# Reshaping a nanobody against YhbY

A glutamate projects from a helix of YhbY, a ribosome assembly RNA-binding protein from Gammaproteobacteria, with acidic neighbors on one side and a hydrophobic patch close by. This surface is the target of the nanobody (VHH) followed here. All structures and binding outcomes below are computed predictions, and none comes from an experiment.

Target sequence: MSKYTNKQIRHLRSLAHERKPVVIIGDKGLTQGVVDEIKNALEIHELIKVKIRTEEREDRNEMINLITQRTGSTQVQLVGHIVTLFKRSKEAKIPLPKS

Starting nanobody: QWQLVESGGGLVQAGGSLRLSCTASGFALSNFILGWYRQTAGNEREWVAFILRRGLTNYADSVKGRFTISRDNAKNTVYLQMNSLKPEDTAVYYCAAQPVGTRDESWGQGTPVTVSS

Predicted starting complex, target first:
């Protein structure tokens, strides 16, 4: 089940358009260090891009599933190798439309 | 009824090896992302290893080179081969199966592993 409405997801996609990936998952895969880096970036920015360098799309989707589970984030978008993640921080820096 | 059952834990001397098994009943593991986690007293469960449906593996840094995760879809079983065991590997080990696209995980009951020096 989606945690956010379609309107909220479209808003987040719009905000993410100009952002650059802040984390790259390379040959070493989804290490604990990478998970911690993503958690920290989400707390600071709430909305981030992560580049995932897996060759197979199916593996990439499964990796994203693990990332969202381990970081408590939501997948907003996947374009090629770049996933957009959102997690509201304690400060709730990014306002979401109500409806 | 869907179940995951771990086995193979026990007491072993440092430097030794154990092979953990986790067998599913009621569902086919071939459709799932599989992983092993461990938990020491007073701490949260710690990820140890995962294996994707196509066989891509990844390991926690603390176990890389010593532990190997594998799956045998024909036996509906996931394994964790643990070599060169250290006292800090002492924990209850859990297997988990997760469908792609959900956060719903099935967990086993856990199998304790004690590594003595």
């Amino acid at each position: 089940m989606s945690k956010y409405t379609n309107k909220q997801i479209r808003h987040l996609r719009s905000l993410a358009h100009e952002r650059k990936p802040v984390v790259i998952i390379g040959d070493k895969g989804l290490t604990q260090g990478v998970v911690d880096e993503i958690k920290n970036a989400l707390e600071i920015h709430e909305l981030i891009k992560v580049k995932i360098r897996t060759e197979e799309r199916e593996d990439r989707n499964e990796m994203i599933n693990l990332i969202t589970q381990r970081t408590g984030s939501t997948q907003v978008q996947l374009v090629g190798h770049i996933v957009t993640l959102f997690k509201r921080s304690k400060e709730a820096k990014i306002p979401l439309p109500k409806s | 009824q869907w179940q995951l059952v771990e086995s193979g834990g026990g007491l072993v001397q440092a430097g030794g090896s154990l092979r953990l098994s986790c067998t599913a009943s009621g569902f086919a593991l071939s459709n799932f992302i599989l992983g092993w986690y461990r938990q020491t007293a007073g701490n949260e469960r710690e990820w140890v290893a995962f294996i994707l449906r196509r066989g891509l593996t990844n390991y926690a840094d603390s176990v890389k080179g010593r532990f190997t995760i594998s799956r045998d879809n024909a036996k509906n079983t996931v394994y964790l081969q643990m070599n060169s065991l250290k006292p800090e590997d002492t924990a209850v080990y859990y297997c988990a199966a997760q469908p792609v696209g959900t956060r719903d995980e099935s967990w086993g009951q856990g199998t304790p592993v004690t590594v003595s020096s």

Residues are numbered sequentially along each chain, not by an antibody scheme. The glutamate is target E62, and at the start it is surrounded by binder I33 from CDR1, L52 and R53 from CDR2, and V100 from CDR3. Its acidic neighbors on the target are E56, E58 and D59, the hydrophobic patch comprises L30, M63 and L66, and polar N65, T68, Q69 and R70 lie farther along the helix. Each mutant is made from the best design so far and compared with it, and every replacement is in the binder.

## L56K

L56K, in CDR2, leaves predicted affinity about the same. The leucine only grazes target D59 and M63, and the lysine is similarly loose beside T54 and D59. A positive charge near an aspartate looks attractive, but no salt bridge forms. The starting design stays in place.

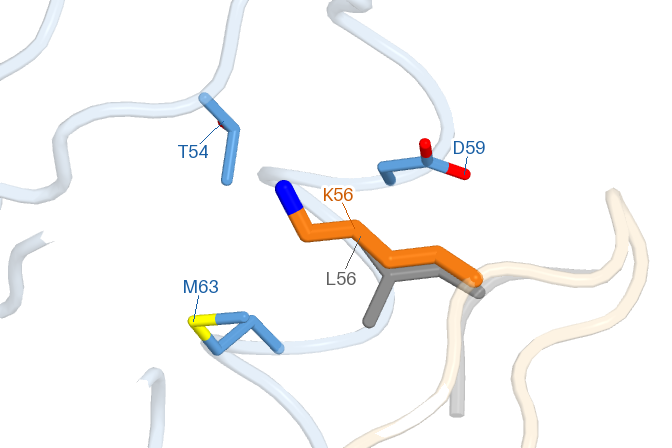
L56K beside target T54, D59 and M63, with the old side chain gray, the new one orange and target residues blue. Each close-up shows one of several predicted models, with close polar atoms joined by dashes; only those that persist from model to model count as bonds in the text.

## E105H

The CDR3 replacement E105H is computed to be unfavorable. The glutamate lies against target Q69 and hydrogen-bonds to it, whereas histidine hardly reaches it. Binder G101 also loses its backbone hydrogen bond to target N65. Binder L56 settles against target D59, but this apparently does not repay the lost polar contacts, and E105 stays.

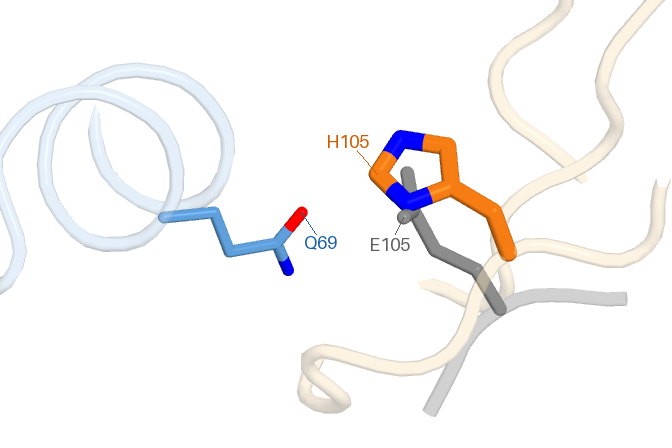
E105H next to target Q69.

## F50V/L56K/N58F/Q98N

With F50V/L56K/N58F/Q98N, predicted affinity increases. In CDR2, binder F50 had covered target L30, M63 and L66, while the smaller valine only brushes L66. The new F58 takes over part of that patch, resting on target G29, L30 and M63 at the cost of the asparagine's hydrogen bond to the K28 backbone. Binder K56 remains peripheral.

In CDR3, N98 hydrogen-bonds to target Q69, and binder E105 exchanges its own hydrogen bond to Q69 for a salt bridge with R70. This comparison cannot divide the credit among the replacements, and all four are carried forward.

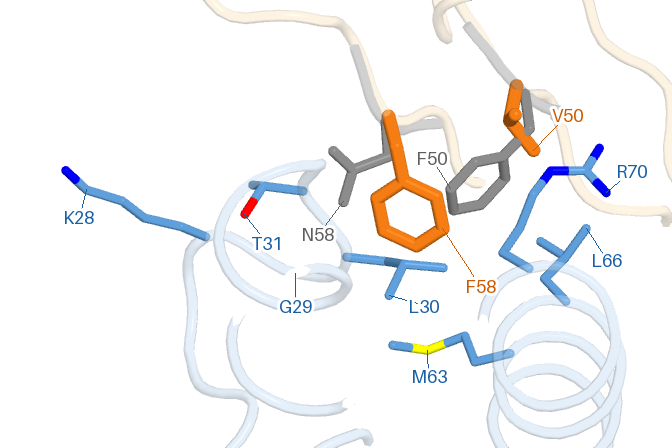
N58F and F50V with target residues including G29, L30, M63 and L66.

## V50F/K56I/P99K/V100I

The mutant V50F/K56I/P99K/V100I is expected to reduce affinity. The restored F50 lies on target L66 and R70, without regaining L30 and M63. Binder I56 meets target D59, I100 keeps the valine's contact with E62, and K99 skims N65. Elsewhere, binder R54 loses its salt bridge to target E56. Extra packing need not make a better interface, though no single replacement can be blamed. None is kept.

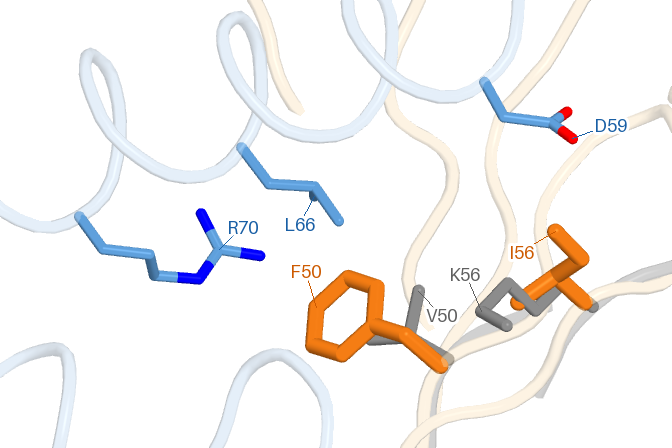
V50F and K56I with target D59, L66 and R70.

## P99D

P99D, in CDR3, is computed to be favorable. Neither proline nor aspartate makes steady contact with the target, so direct contacts do not explain the gain. Elsewhere, binder W47 comes to rest on target Q32 and binder R103 on target N65, while binder R54 loses its salt bridge to D59. Removing proline's backbone constraint may let the loop settle differently. D99 joins the best design so far.

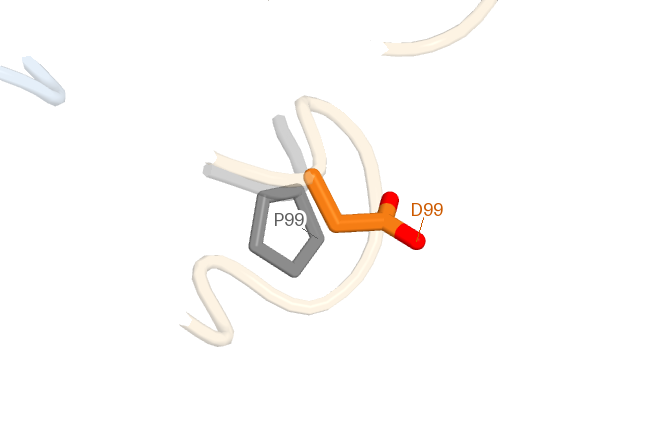
P99D, with no target residue near enough to be drawn.

## F58N

Predicted affinity decreases sharply with the reversion F58N. The phenylalanine covers target G29, L30 and M63. Asparagine hydrogen-bonds to the backbone of K28 and L30 but keeps only G29 as a packing partner, and binder N98 loses its hydrogen bond to target Q69.

This mutant isolates one of the earlier four replacements and suggests that covering the hydrophobic patch is worth more than hydrogen bonds to backbone groups that water could also satisfy. F58 is retained.

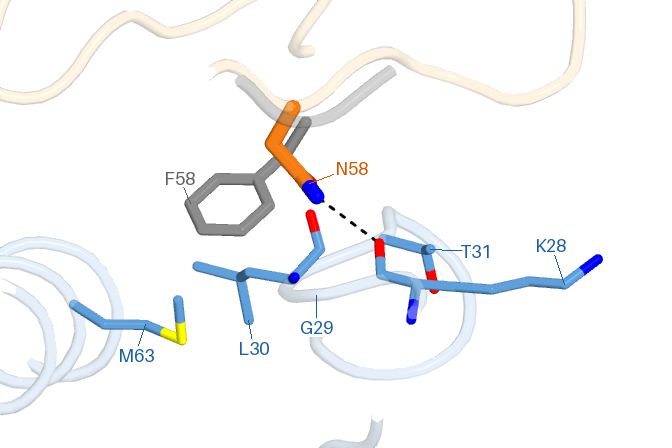
F58N beside target K28, G29, L30, T31 and M63.

## I33W/F58Y/G101W/R103T

Together, I33W/F58Y/G101W/R103T are computed to be strongly unfavorable. Binder W33 adds contact with target N65, but W101 finds no steady partner. Binder Y58 hydrogen-bonds to target E55 and gives up packing on L30, while T103 loses the arginine's hydrogen bonds with target Q69 and Q75. Target R70 also loses its polar links to binder Y37 and E105. The losses are too widespread to assign to one replacement, and the set is dropped.

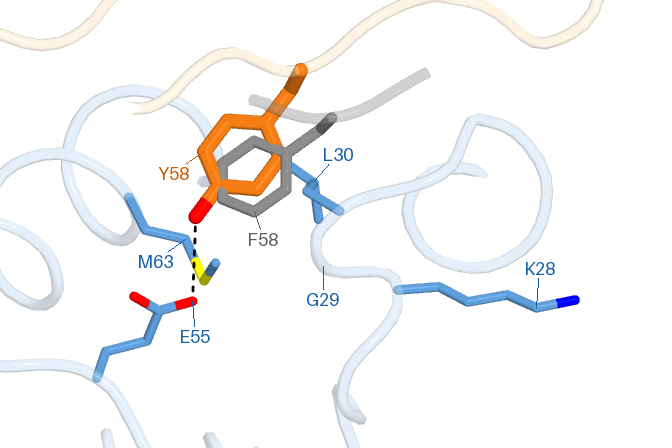
F58Y with target K28, G29, L30, E55 and M63.

## V50M

V50M is expected to reduce affinity greatly. Valine makes only glancing contact with target L66, and the methionine mutant cannot be placed reliably on the target, so its contacts are unknown. Crowding near binder F58 is possible, but size alone is an incomplete explanation, since designs with phenylalanine at position 50 do dock. V50 stays.

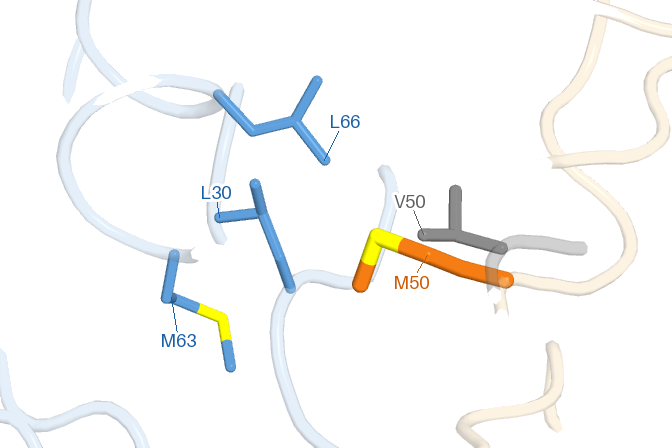
V50M with target L30, M63 and L66.

## N98H

Predicted affinity is essentially unchanged by N98H. The asparagine's hydrogen bond to target Q69 gives way to histidine packing against L66 and Q69. One kind of contact seems to compensate for the other at this CDR3 position, and the best design so far keeps N98.

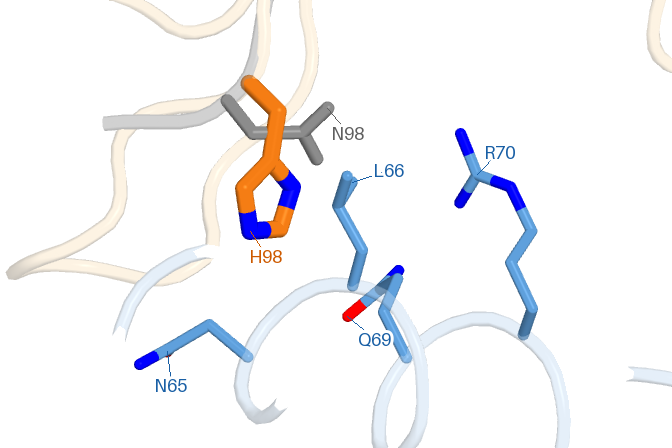
N98H among target N65, L66, Q69 and R70.

## L52Y

With L52Y, predicted affinity decreases steeply. This CDR2 leucine fits against target D59 and E62, whereas the tyrosine mutant has no dependable modelled binding arrangement. A long, rigid aromatic side chain may not fit so close to the helix, though that remains an inference. The leucine is kept.

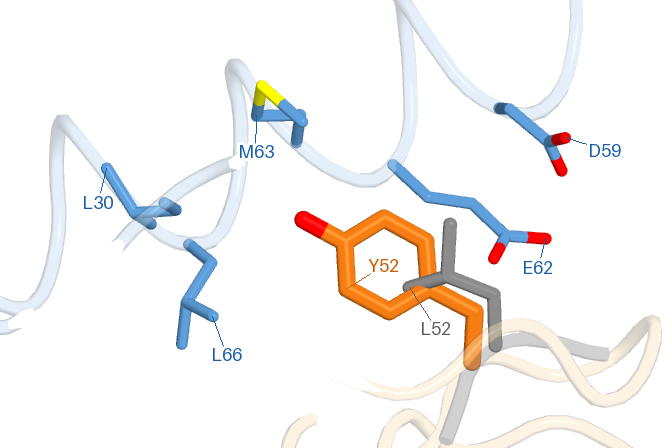
L52Y with target L30, D59, E62, M63 and L66.

## F58V

The replacement F58V is computed to be highly unfavorable. Valine still lies against target G29 and L30 but no longer reaches M63. Asparagine and valine differ greatly in polarity, yet both lose M63 and both fare poorly. Hydrophobic character alone therefore seems insufficient here, and the ring's reach and broad face probably matter. F58 stays.

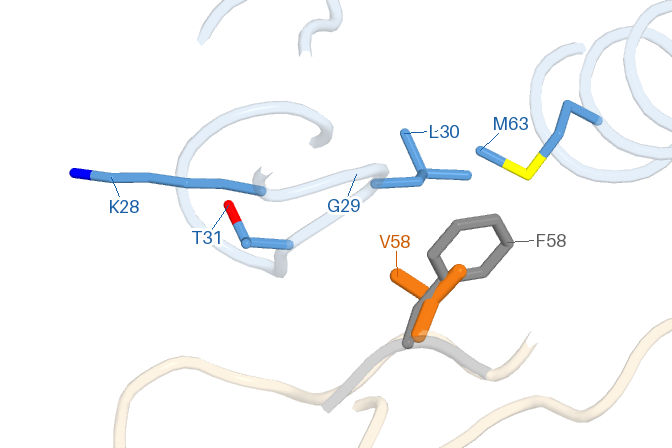
F58V near target K28, G29, L30, T31 and M63.

## R103N

R103N, in CDR3, is expected to enhance affinity. Asparagine preserves the packing on target N65 and the backbone hydrogen bond with Q69, and it hydrogen-bonds to T68 where arginine had reached to Q75. Binder N98 also switches its hydrogen bond from target Q69 to N65. A short amide may suit this polar stretch of helix because it gives up less flexibility on binding than a long arginine. N103 is carried forward.

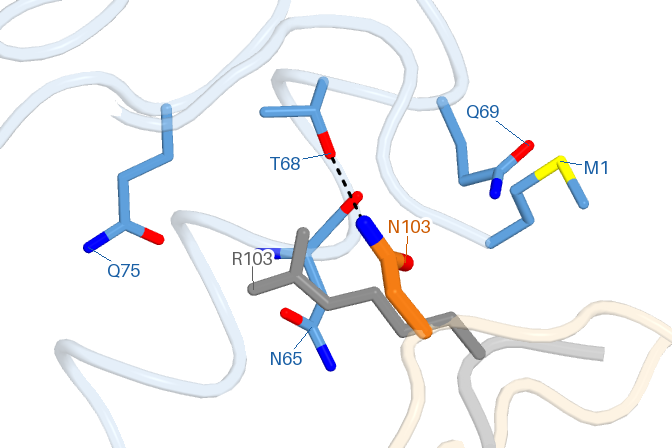
R103N with target M1, N65, T68, Q69 and Q75.

## I33R/R54S/K56N/N98Q

For I33R/R54S/K56N/N98Q, predicted affinity decreases by a wide margin. No trustworthy complex emerges, leaving only the old contacts as clues. I33R puts a charge where isoleucine lay on target E62 and L66, R54S removes the salt bridge to target E56, and N98Q lengthens a side chain bonded to target N65. Binder K56 had little contact to lose. The cause is unresolved, and the mutant is set aside.

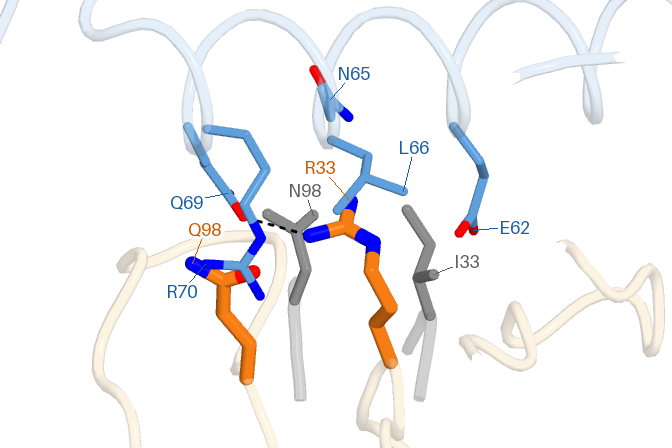
I33R and N98Q with target E62, N65, L66, Q69 and R70.

## I33R/R54K/V100Q/N103L

The combination I33R/R54K/V100Q/N103L is expected to reduce affinity severely, and its position on the target is uncertain. Lysine preserves the charge at binder position 54, but L103 cannot make a side-chain hydrogen bond to target T68, and Q100 replaces a compact side chain resting on target E62. Sharing I33R with the previous mutant makes that replacement a suspect without isolating it. The best design so far is unchanged.

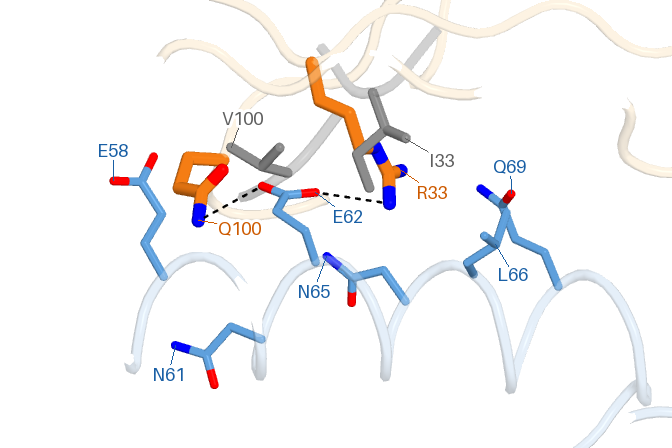
I33R and V100Q with target residues including E58, E62, N65 and L66.

## L52T/R53F/N98P/E105R

L52T/R53F/N98P/E105R is computed to be very unfavorable, with no reliable docking to inspect. E105R turns the salt-bridge partner of target R70 into a like charge, which plausibly repels it. L52T and R53F alter the binder residues that flank target E62, and proline cannot reproduce the hydrogen bond from binder N98 to target N65. Any of these could contribute, and none is adopted.

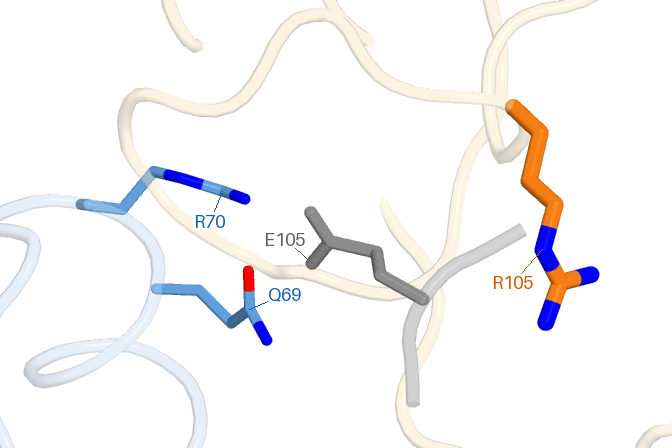
E105R near target Q69 and R70, with the mutant laid onto the earlier design's pose.

## V50T/L52I/R54S/D99L

Predicted affinity decreases markedly with V50T/L52I/R54S/D99L, and the nanobody docks differently. Binder T50 meets target L66 and hydrogen-bonds to Q69, while I52 keeps E62 but loses D59. Binder S54 has no steady contact where arginine engaged target E56 and E58, and position 99 still only skims N65. The new contacts may reflect the shifted binder as much as any one side chain. These replacements are discarded.

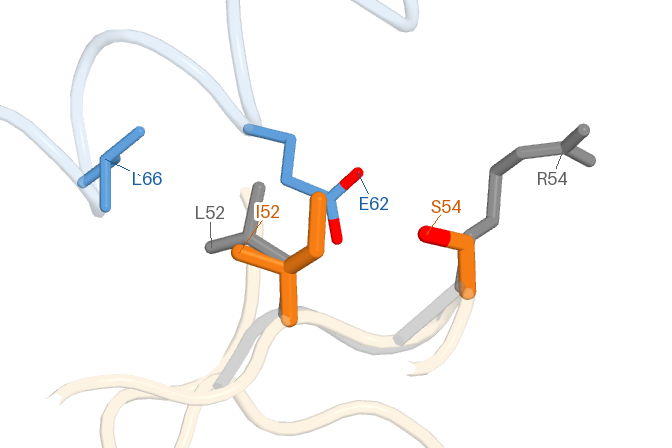
L52I and R54S with target E62 and L66, the old binder laid onto the new pose.

## I33M/R53K/R54N/F58L

The mutant I33M/R53K/R54N/F58L is expected to reduce affinity substantially. Some contacts are gained: binder M33 reaches target N65, and binder K53 and K56 form salt bridges with target E58 and D59, respectively. However, N54 trades the salt bridge with target E56 for a hydrogen bond to D59, and L58 only brushes target L30 and L66. Losing the ring is a likely contributor, given the single replacements at position 58. Nothing is carried forward.

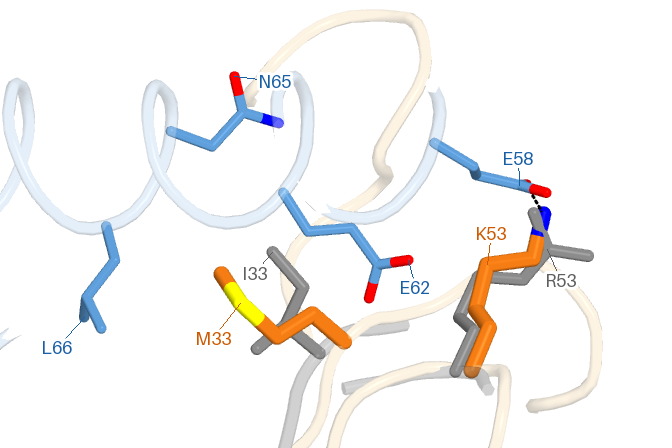
I33M and R53K beside target E58, E62, N65 and L66.

## R53D

R53D, in CDR2, is computed to be strongly unfavorable. The arginine lies against target E62 and shares a backbone hydrogen bond with it, while the aspartate mutant yields no credible bound structure. Repulsion is a reasonable inference, because the replacement puts a negative charge near target E58 and E62. R53 is retained.

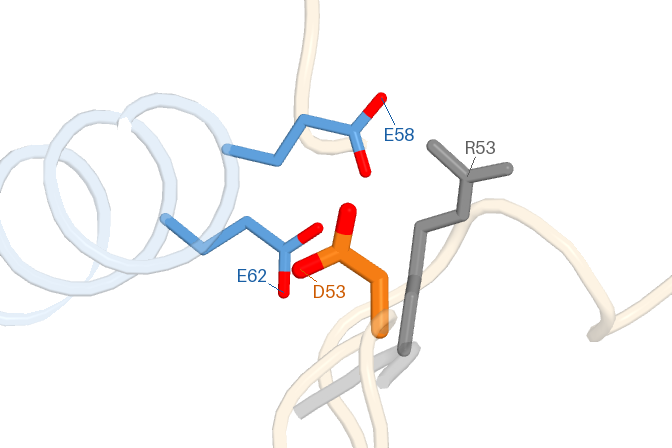
R53D near target E58 and E62, with the mutant laid onto the earlier design's pose.

## The resulting design

The best design overall is the one obtained with R103N. It carries F50V/L56K/N58F/Q98N/P99D/R103N, and its predicted affinity is far higher than that of the starting nanobody, with a confidently modelled interface.

Final sequence: QWQLVESGGGLVQAGGSLRLSCTASGFALSNFILGWYRQTAGNEREWVAVILRRGKTFYADSVKGRFTISRDNAKNTVYLQMNSLKPEDTAVYYCAANDVGTNDESWGQGTPVTVSS

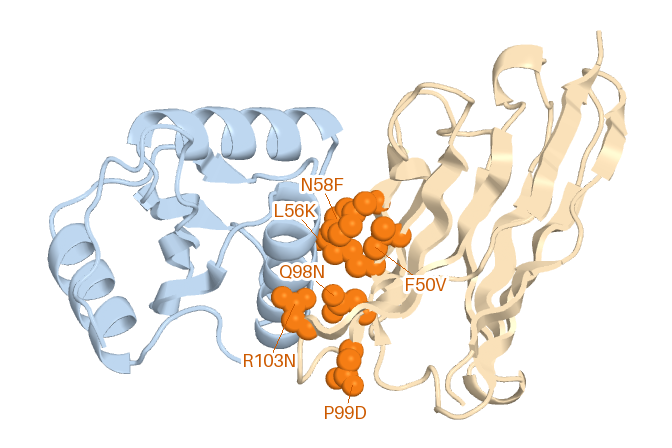
The whole final complex, with the target pale blue, the binder pale orange and side chains that differ from the start as orange spheres.

## What YhbY wants from a binder

The predictions favor a binder that matches each part of this mixed surface. Over target G29, L30 and M63, the clearest preference is phenylalanine at binder position 58, accompanied by a small valine at 50. Around target E62, they favor aliphatic side chains, as in binder I33, L52 and V100, although only L52 is tested alone. Binder R53 and R54 supply positive charge at the acidic end of the site.

Along the polar stretch of helix, the favored partners are a short amide at binder position 103 for target N65, T68 and Q69, and glutamate at 105 for Q69 and R70. Framework residues Y37 and W47 also lie against target R70. There is latitude at binder position 56 for leucine or lysine and at 98 for asparagine or histidine, and aspartate is preferred to proline at 99 despite little contact.

The predictions argue against giving up the ring at 58 and against aspartate at 53, tyrosine at 52, methionine at 50 or histidine at 105. Arginine at 33 and removal of the arginine at 54 are also suspect, though seen only in combinations. New hydrogen bonds and salt bridges do not rescue predicted affinity in the mutants that uncover the hydrophobic patch.